The target is a HicB-like antitoxin domain from Candidatus Magnetobacterium casensis. The site on it spans a few strands, the loops around them and one face of a helix, and the binder is a nanobody of 118 residues.

Target sequence: MLLLKILAKQGIIAESRDYKVLMKLDGGEMREVILYPGEDGYWVVECPSLPGCVSQGKTKKEAIKNIKEAISCYIHALEEDNLPVPKEKFEVSVVVI

Starting nanobody: QVQLVESGGGLVQPGGSLRLSCVASGFTFRFYLMNWFRQAPGKEREFVAGVNSGSSITYYADSVKGRFTVSRDDAKNTVYLQMNSLKPEDTGVYYCKRAGTIRTPELWGQGTQVTVSS

Here is the predicted structure of the unmutated complex.
Amino acid sequence: MLLLKILAKQGIIAESRDYKVLMKLDGGEMREVILYPGEDGYWVVECPSLPGCVSQGKTKKEAIKNIKEAISCYIHALEEDNLPVPKEKFEVSVVVI
Amino acid sequence: QVQLVESGGGLVQPGGSLRLSCVASGFTFRFYLMNWFRQAPGKEREFVAGVNSGSSITYYADSVKGRFTVSRDDAKNTVYLQMNSLKPEDTGVYYCKRAGTIRTPELWGQGTQVTVSS
Repeated sequence: MLLLKILAKQGIIAESRDYKVLMKLDGGEMREVILYPGEDGYWVVECPSLPGCVSQGKTKKEAIKNIKEAISCYIHALEEDNLPVPKEKFEVSVVVI
Repeated sequence: QVQLVESGGGLVQPGGSLRLSCVASGFTFRFYLMNWFRQAPGKEREFVAGVNSGSSITYYADSVKGRFTVSRDDAKNTVYLQMNSLKPEDTGVYYCKRAGTIRTPELWGQGTQVTVSS
């Protein structure tokens, strides 16, 4: 609970640093991703609908390219293991704090 | 229990090689970005290398490019760091990190000491 409130508040600072991006996968499926600067000078991007699916890049453009590939690999791995693929629920919100 | 355990550190001469291992347990390893960091005495912890979830995408600090290779074996829940052409400035404690997400906090191992000395 507390972690989610902090991350949501950090997402609201998005007008300066954080971005919500809607990504279209090769199969036409849409996934929300969150892009933000990491502590190491890299851009971090994560897909909240796929637990643990995170990528990074030296630029925003590179990070977005990398997360698209990571999402595809994640979904493929679930399908190979006959596990359910979590659906995108469009739960990412930008909230003023 | 969720943990990361590093091993493979030691004392090595300049120009030598070491291979570090980090074994993960208690979570679905294949879905997480895994990073290596290091910390020399009196310095801040710095990024070394990382490997993406479920893919061959890798990341390296400029200071280690061409000398270090990060890899993962998802069947063994293990991430590796192959360190070649070691220099005294590579000395430090090497930490394995599971990258954090908005839903899951980052996780650190206890570290393994690497000492590069003549």

Every structure and binding effect described here is computed, with nothing measured. Residues are numbered sequentially along each chain, without an antibody numbering scheme.

At the start, the nanobody's CDR1 reaches target Tyr74 and Asp81 on the helix, CDR2 lies against target Ser55 and Gln56 on a strand, and CDR3 meets the stretch from target Glu46 to Val54. Each round is compared with the parent sequence, the best design up to that point.

## Round 1: positions 30, 59 and 104

Arg30→Met + Tyr59→Arg + Thr104→Ser is predicted to weaken binding, and the parent sequence stays. In the parent, binder Arg30 forms a salt bridge with target Asp81, while binder Tyr59 rests on target Tyr42 and Gln56. Methionine cannot form that bridge, and arginine lacks tyrosine's ring. Binder Thr104 has no steady partner. The variant has no reliable modelled pose, so the cause remains uncertain.

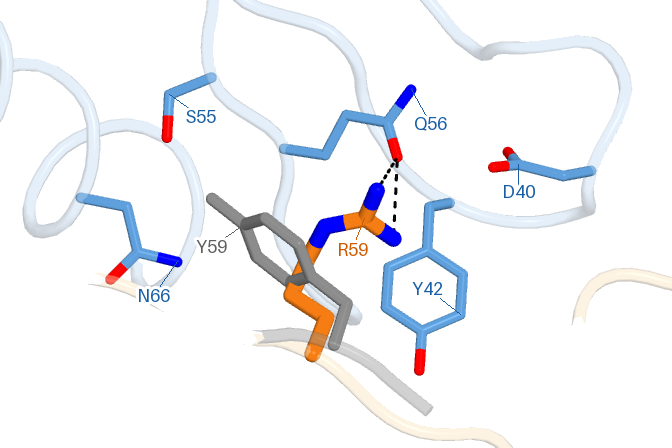
Tyr59→Arg near target Tyr42 and Gln56, with the old side chain in gray, the new one in orange and target residues in blue. Throughout, dashed lines are the polar contacts of just the one model drawn; only those that persist from model to model count as bonds in the text.

## Round 2: positions 57, 59 and 106

Ile57→Ala + Tyr59→Leu + Glu106→Asp is expected to help, and all three changes carry forward. In CDR2, Leu59 gives up tyrosine's hydrogen bond to the target Gln56 backbone but packs against target Tyr42, Gln56 and Lys58. Ala57 retains little of isoleucine's contact with the helix, and binder position 106 has no steady contact either way.

Binder Asn35 and Asn52 both gain hydrogen bonds to target Gln56. Smaller side chains may let CDR2 settle better, though no single change can take the credit.

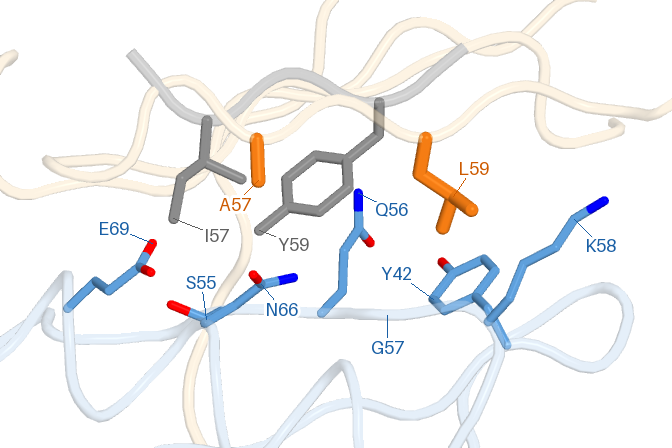
Tyr59→Leu and Ile57→Ala near target Tyr42, Gln56, Lys58 and Asn66.

## Round 3: positions 52, 59 and 99

With Asn52→Leu + Leu59→Tyr + Ala99→Ser, the nanobody is predicted to bind much worse, and the changes are dropped. Binder Asn52 hydrogen-bonds to the target Gln56 backbone, which a leucine side chain cannot do. Tyrosine also returns bulk to binder position 59, while binder Ala99 only grazes target Val54. Without a dependable pose for the variant, the lost polar group is just one suspect.

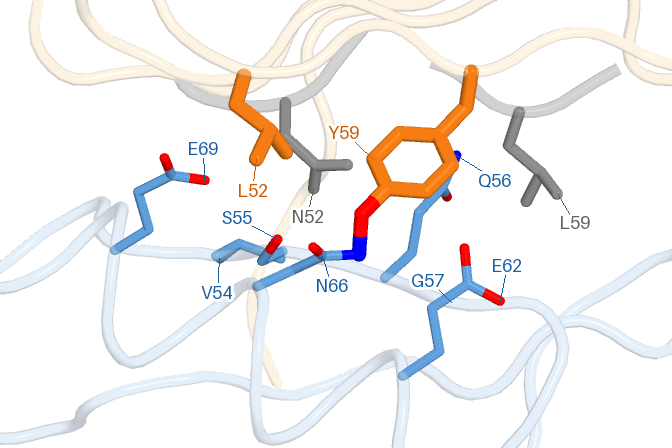
Leu59→Tyr and Asn52→Leu near target Ser55, Gln56 and Asn66.

## Round 4: position 33

Leu33→Gln is expected to hurt, so leucine stays. In CDR1, Leu33 lies across target Val54, Ser55 and Gln56. Glutamine adds a hydrogen bond to the Ser55 backbone but loses Val54. This suggests that covering the nonpolar valine is worth more than an extra polar contact.

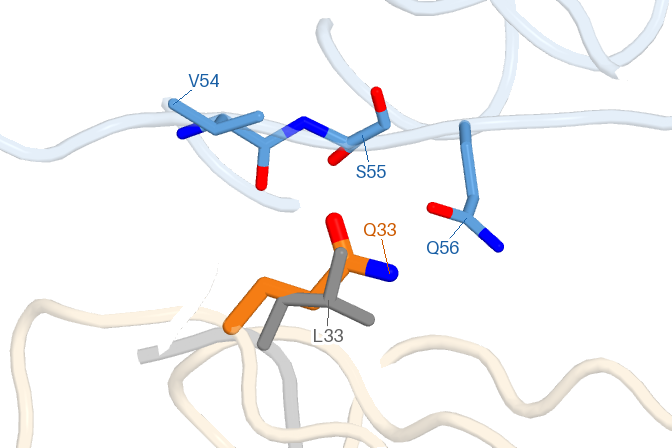
Leu33→Gln beside target Val54, Ser55 and Gln56.

## Round 5: positions 33, 52 and 53

Leu33→Thr + Asn52→Ile + Ser53→Pro is predicted to weaken binding sharply and is set aside. Threonine offers less nonpolar surface to target Val54, and isoleucine lacks the amide that binder Asn52 presents to the strand. Binder Ser53 hardly meets the target, but proline could constrain CDR2. No trustworthy pose emerges to separate these possibilities.

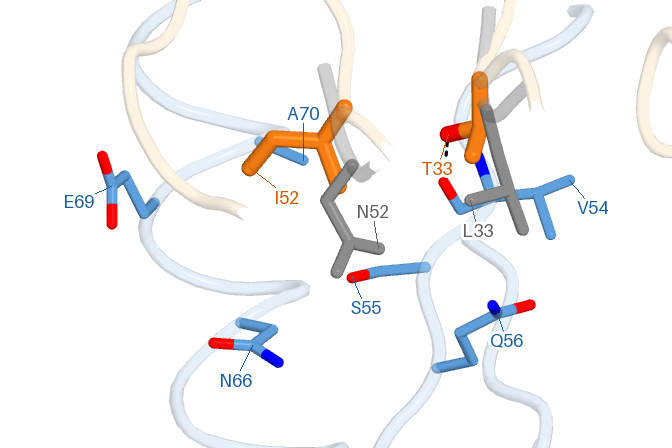
Asn52→Ile and Leu33→Thr near target Val54, Ser55 and Gln56.

## Round 6: positions 33, 52 and 57

Leu33→Thr + Asn52→Thr + Ala57→Asp is expected to give a far weaker binder, leaving the parent sequence in place. The variant cannot be placed reliably on the target. Threonine at binder position 52 is polar but may be too short to stand in for asparagine. The shorter side chain at binder position 33 may also matter, as may putting Asp57 near a helix that carries target Glu69.

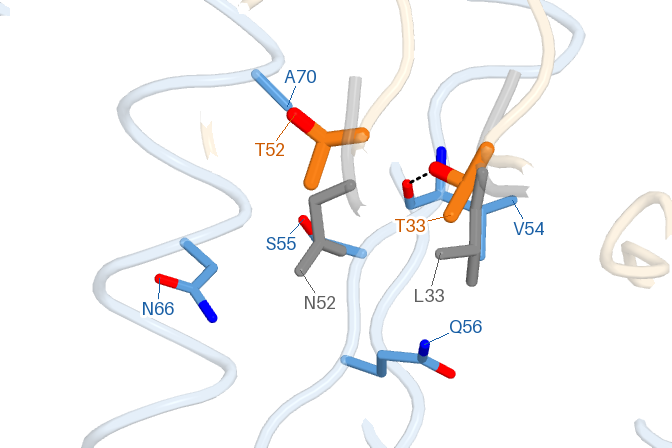
Leu33→Thr and Asn52→Thr near target Val54, Ser55 and Gln56.

## Round 7: positions 30, 31 and 59

Arg30→Lys + Phe31→Asp + Leu59→Met is predicted to bind far worse and is not kept. Binder Phe31 covers a hydrophobic patch of target Tyr74, Ala77 and Leu78, an unlikely home for a charged aspartate. Lysine keeps the charge that binder Arg30 pairs with target Asp81, and methionine remains nonpolar. Aspartate is therefore the likeliest culprit, although there is no clear pose to confirm it.

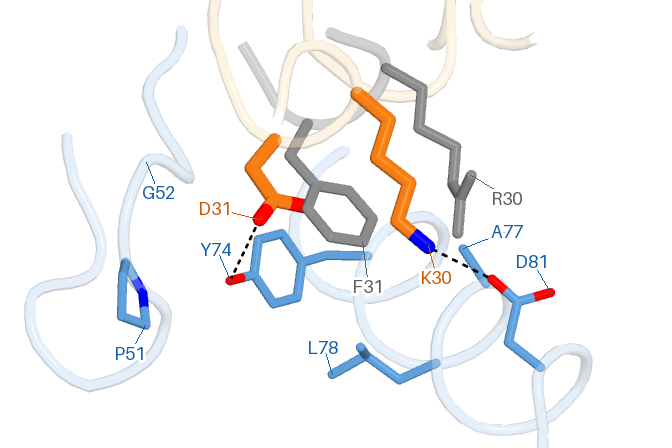
Phe31→Asp and Arg30→Lys near target Tyr74, Ala77, Leu78 and Asp81.

## Round 8: position 55

Ser55→Asn is predicted to strengthen binding greatly and joins the parent sequence. The binder's serine only leans on target Glu69. Asparagine keeps that contact and adds a hydrogen bond to target Asn66. Its longer reach and amide group probably help tie CDR2 to this polar part of the helix.

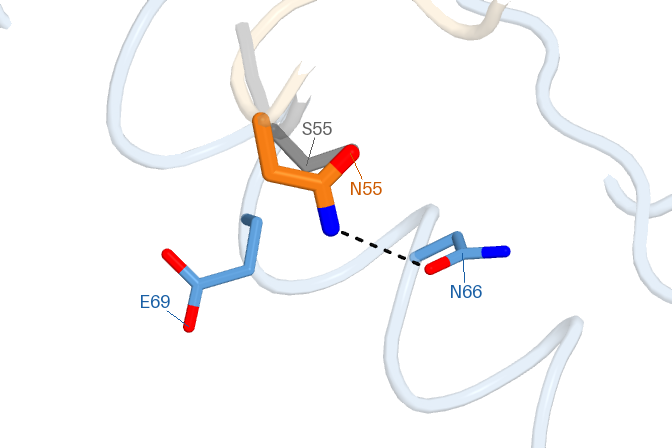
Binder Ser55→Asn beside target Asn66 and Glu69.

## Round 9: position 53

Ser53→Asn is predicted to leave binding about the same, so serine stays. Where the binder's serine just brushes target Val54 and Ala70, asparagine hydrogen-bonds to the Ala70 backbone. Meanwhile binder Asn55 loses its bond to target Asn66, and binder Asn52 switches from target Gln56 to Ser55. The gains and losses appear to cancel.

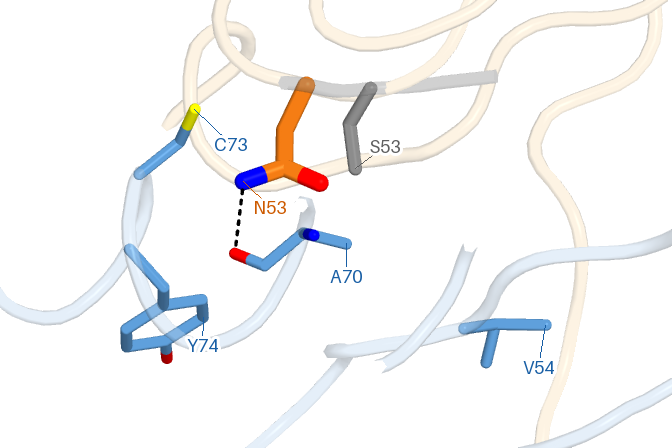
Ser53→Asn near target Val54, Ala70 and Cys73.

## Round 10: position 32

Tyr32→Asp is expected to make a weaker binder and is discarded. The CDR1 tyrosine packs against target Gly52, which aspartate scarcely reaches. The pose shifts, and binder Asn52 trades its bond to the target Gln56 backbone for others along the strand. Glycine leaves the backbone exposed, and a broad ring probably covers it better than a short polar side chain.

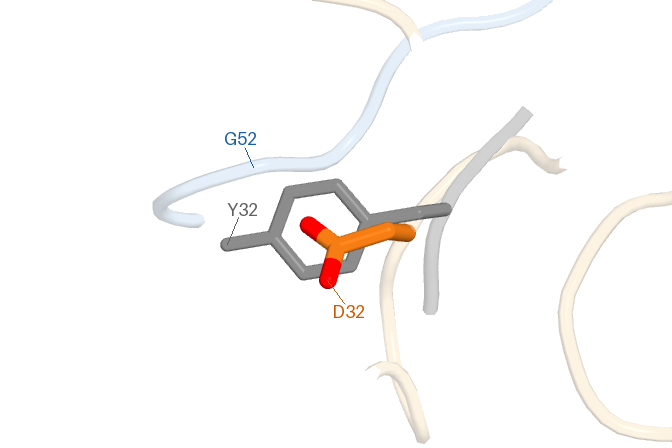
Tyr32→Asp beside target Gly52.

## Round 11: positions 32, 55 and 59

For Tyr32→Asn + Asn55→Tyr + Leu59→Tyr, predicted binding is much worse, and the parent sequence stands. Binder Asn32 hydrogen-bonds to the target Gly52 backbone, and binder Tyr59 to target Gln56, Glu62 and Asn66. However, the ring at binder position 32 is gone, binder Tyr55 lacks asparagine's bond to target Asn66, and the pose shifts. The new hydrogen bonds apparently do not repay those losses.

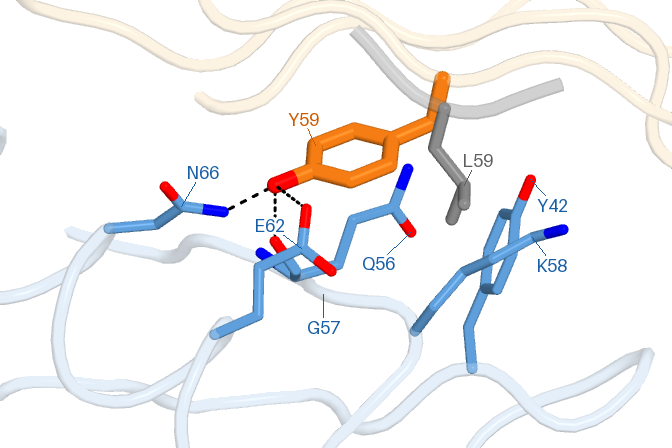
Leu59→Tyr among target Tyr42, Gln56, Glu62 and Asn66.

## Round 12: positions 31, 59 and 101

Phe31→Ile + Leu59→Thr + Thr101→Asn is predicted to bind better and becomes the parent sequence. In CDR3, Thr101 simply rests on target Gly52, whereas Asn101 hydrogen-bonds to the backbone of target Cys47, Leu50, Gly52 and Cys53. An amide both donates and accepts hydrogen bonds, which suits a loop with exposed backbone.

Binder Ile31 and Thr59 cover less than their predecessors, but still meet target Tyr74 and target Tyr42 and Gln56, respectively. The pose shifts, and binder Arg30 gains a salt bridge to target Glu80. Asn101 is a plausible source of the gain, but it is not tested alone.

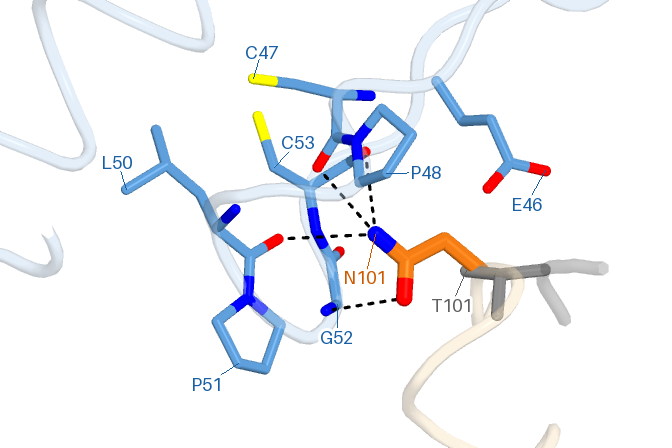
Thr101→Asn among target Cys47, Leu50, Gly52 and Cys53.

## Round 13: position 35

Asn35→Leu makes little difference to predicted binding and is not adopted. The binder's asparagine hydrogen-bonds to target Gln56, while leucine only skims it. Binder Tyr60 regains a backbone hydrogen bond to target Tyr42, so the lost bond may be either minor or compensated.

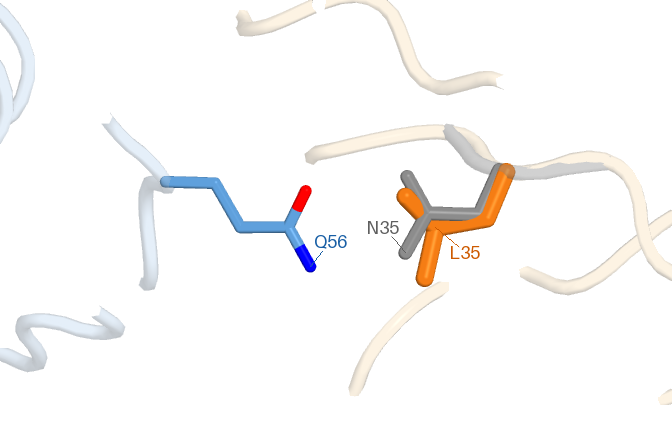
Asn35→Leu beside target Gln56.

## Round 14: position 104

Thr104→Arg is expected to neither help nor hurt appreciably, so threonine remains. By now, binder Thr104 hydrogen-bonds to the target Gly52 backbone. Arginine bonds to the neighbouring Pro51 backbone instead and packs against both residues. Either polar side chain seems able to serve this edge of the loop.

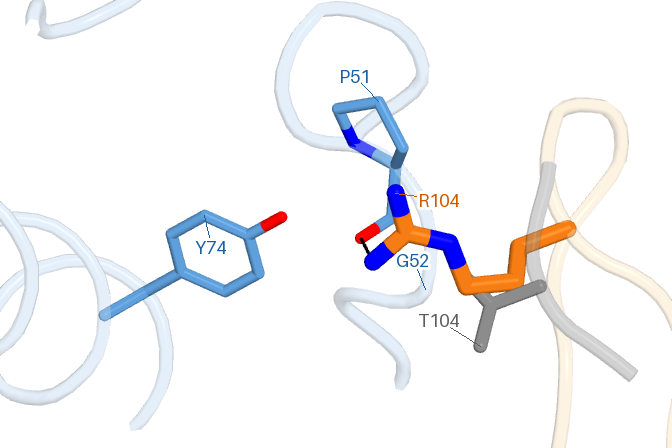
Thr104→Arg near target Pro51 and Gly52.

## Round 15: position 100

Gly100→Tyr is predicted to weaken binding, and glycine is retained. The CDR3 glycine has only a glancing contact with target Val54, while tyrosine packs onto target Pro51 and Gly52. Next door, binder Asn101 loses its bonds to the backbone of target Cys47 and Leu50. Glycine's small size or flexibility probably allows that asparagine to sit properly.

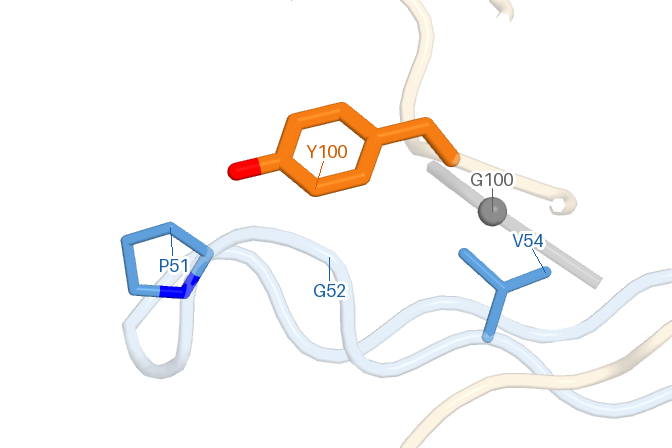
Gly100→Tyr near target Pro51, Gly52 and Val54.

## Round 16: positions 31, 33 and 50

Ile31→Val + Leu33→Ser + Gly50→Leu is expected to hurt and goes no further. Binder Val31 still meets target Tyr74, and binder Leu50 adds packing on target Gln56, though binder Asn35 loses its bond there. Binder Ser33 exchanges leucine's broad contact with the strand for a hydrogen bond to the target Val54 backbone. That echoes round 4, but the other changes may contribute.

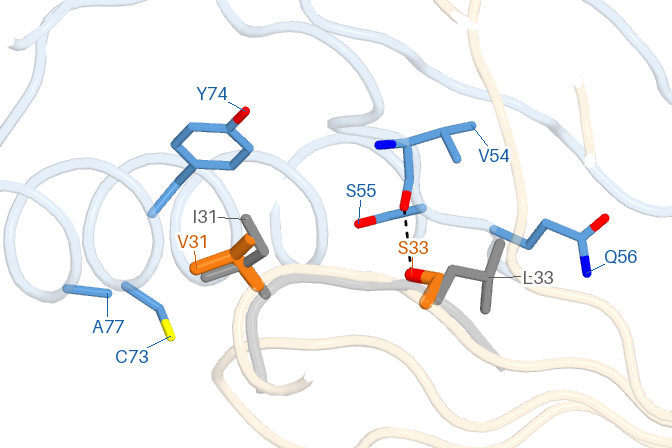
Leu33→Ser and Ile31→Val near target Val54, Gln56 and Tyr74.

## Round 17: positions 28, 33 and 102

Thr28→Lys + Leu33→Val + Ile102→Val is expected to be a much weaker binder, so the parent sequence holds. Binder Lys28 gains a salt bridge to target Asp81, and binder Val102 keeps the backbone bond to target Glu46 while losing its packing there. Binder Val33 reaches only target Val54, and neighbouring binder residues lose packing on target Ser55 and Gln56. Position 33 may need leucine's length as well as its nonpolar character.

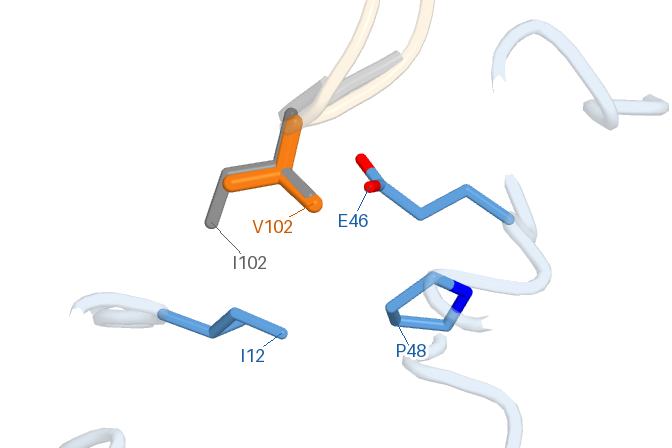
Ile102→Val near target Ile12, Glu46 and Pro48.

## Round 18: positions 59, 103 and 104

Thr59→Pro + Arg103→Lys + Thr104→Ile is predicted to weaken binding substantially and is rejected. Binder Lys103 keeps the bond to the target Pro48 backbone but lacks arginine's salt bridge to target Glu91. Binder Ile104 loses threonine's bond to target Gly52. Binder Pro59 packs much as threonine does, yet binder Asn55 comes away from the helix. The cost is probably shared among these losses.

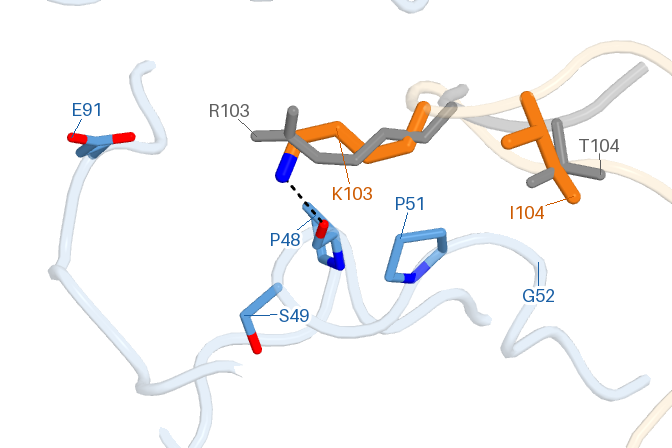
Arg103→Lys and Thr104→Ile near target Pro48, Pro51, Gly52 and Glu91.

## What this target wants

The best design comes from round 12 and is predicted to bind far better than the start, with a confidently modelled interface. It carries Phe31→Ile + Ser55→Asn + Ile57→Ala + Tyr59→Thr + Thr101→Asn + Glu106→Asp.

Final nanobody: QVQLVESGGGLVQPGGSLRLSCVASGFTFRIYLMNWFRQAPGKEREFVAGVNSGNSATTYADSVKGRFTVSRDDAKNTVYLQMNSLKPEDTGVYYCKRAGNIRTPDLWGQGTQVTVSS

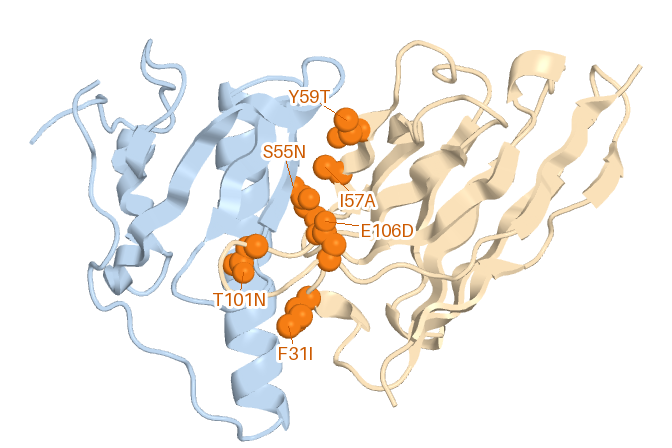
The final complex, with the target in pale blue, the binder in pale orange and side chains that differ from the start as orange spheres.

The predictions favor asparagine where the target offers backbone or polar partners: binder Asn55 at target Asn66, binder Asn52 along the strand, and binder Asn101 in the loop from target Cys47 to Cys53, with binder Gly100 beside it. Of these asparagines, only Asn55 is tested by a change on its own.

They also favor packing from binder Leu33 over target Val54 to Gln56, binder Tyr32 on target Gly52, and a nonpolar binder residue 31 against target Tyr74. The best design keeps binder position 59 compact and pairs binder Arg30 and Arg103 with target Glu80 and Glu91. Binder positions 35, 53 and 104 each tolerate the one substitution tried there alone.

The predictions argue against polar or shorter replacements for binder Leu33 and Tyr32, bulk at binder position 100, and any new hydrogen bond that comes at the price of these established contacts.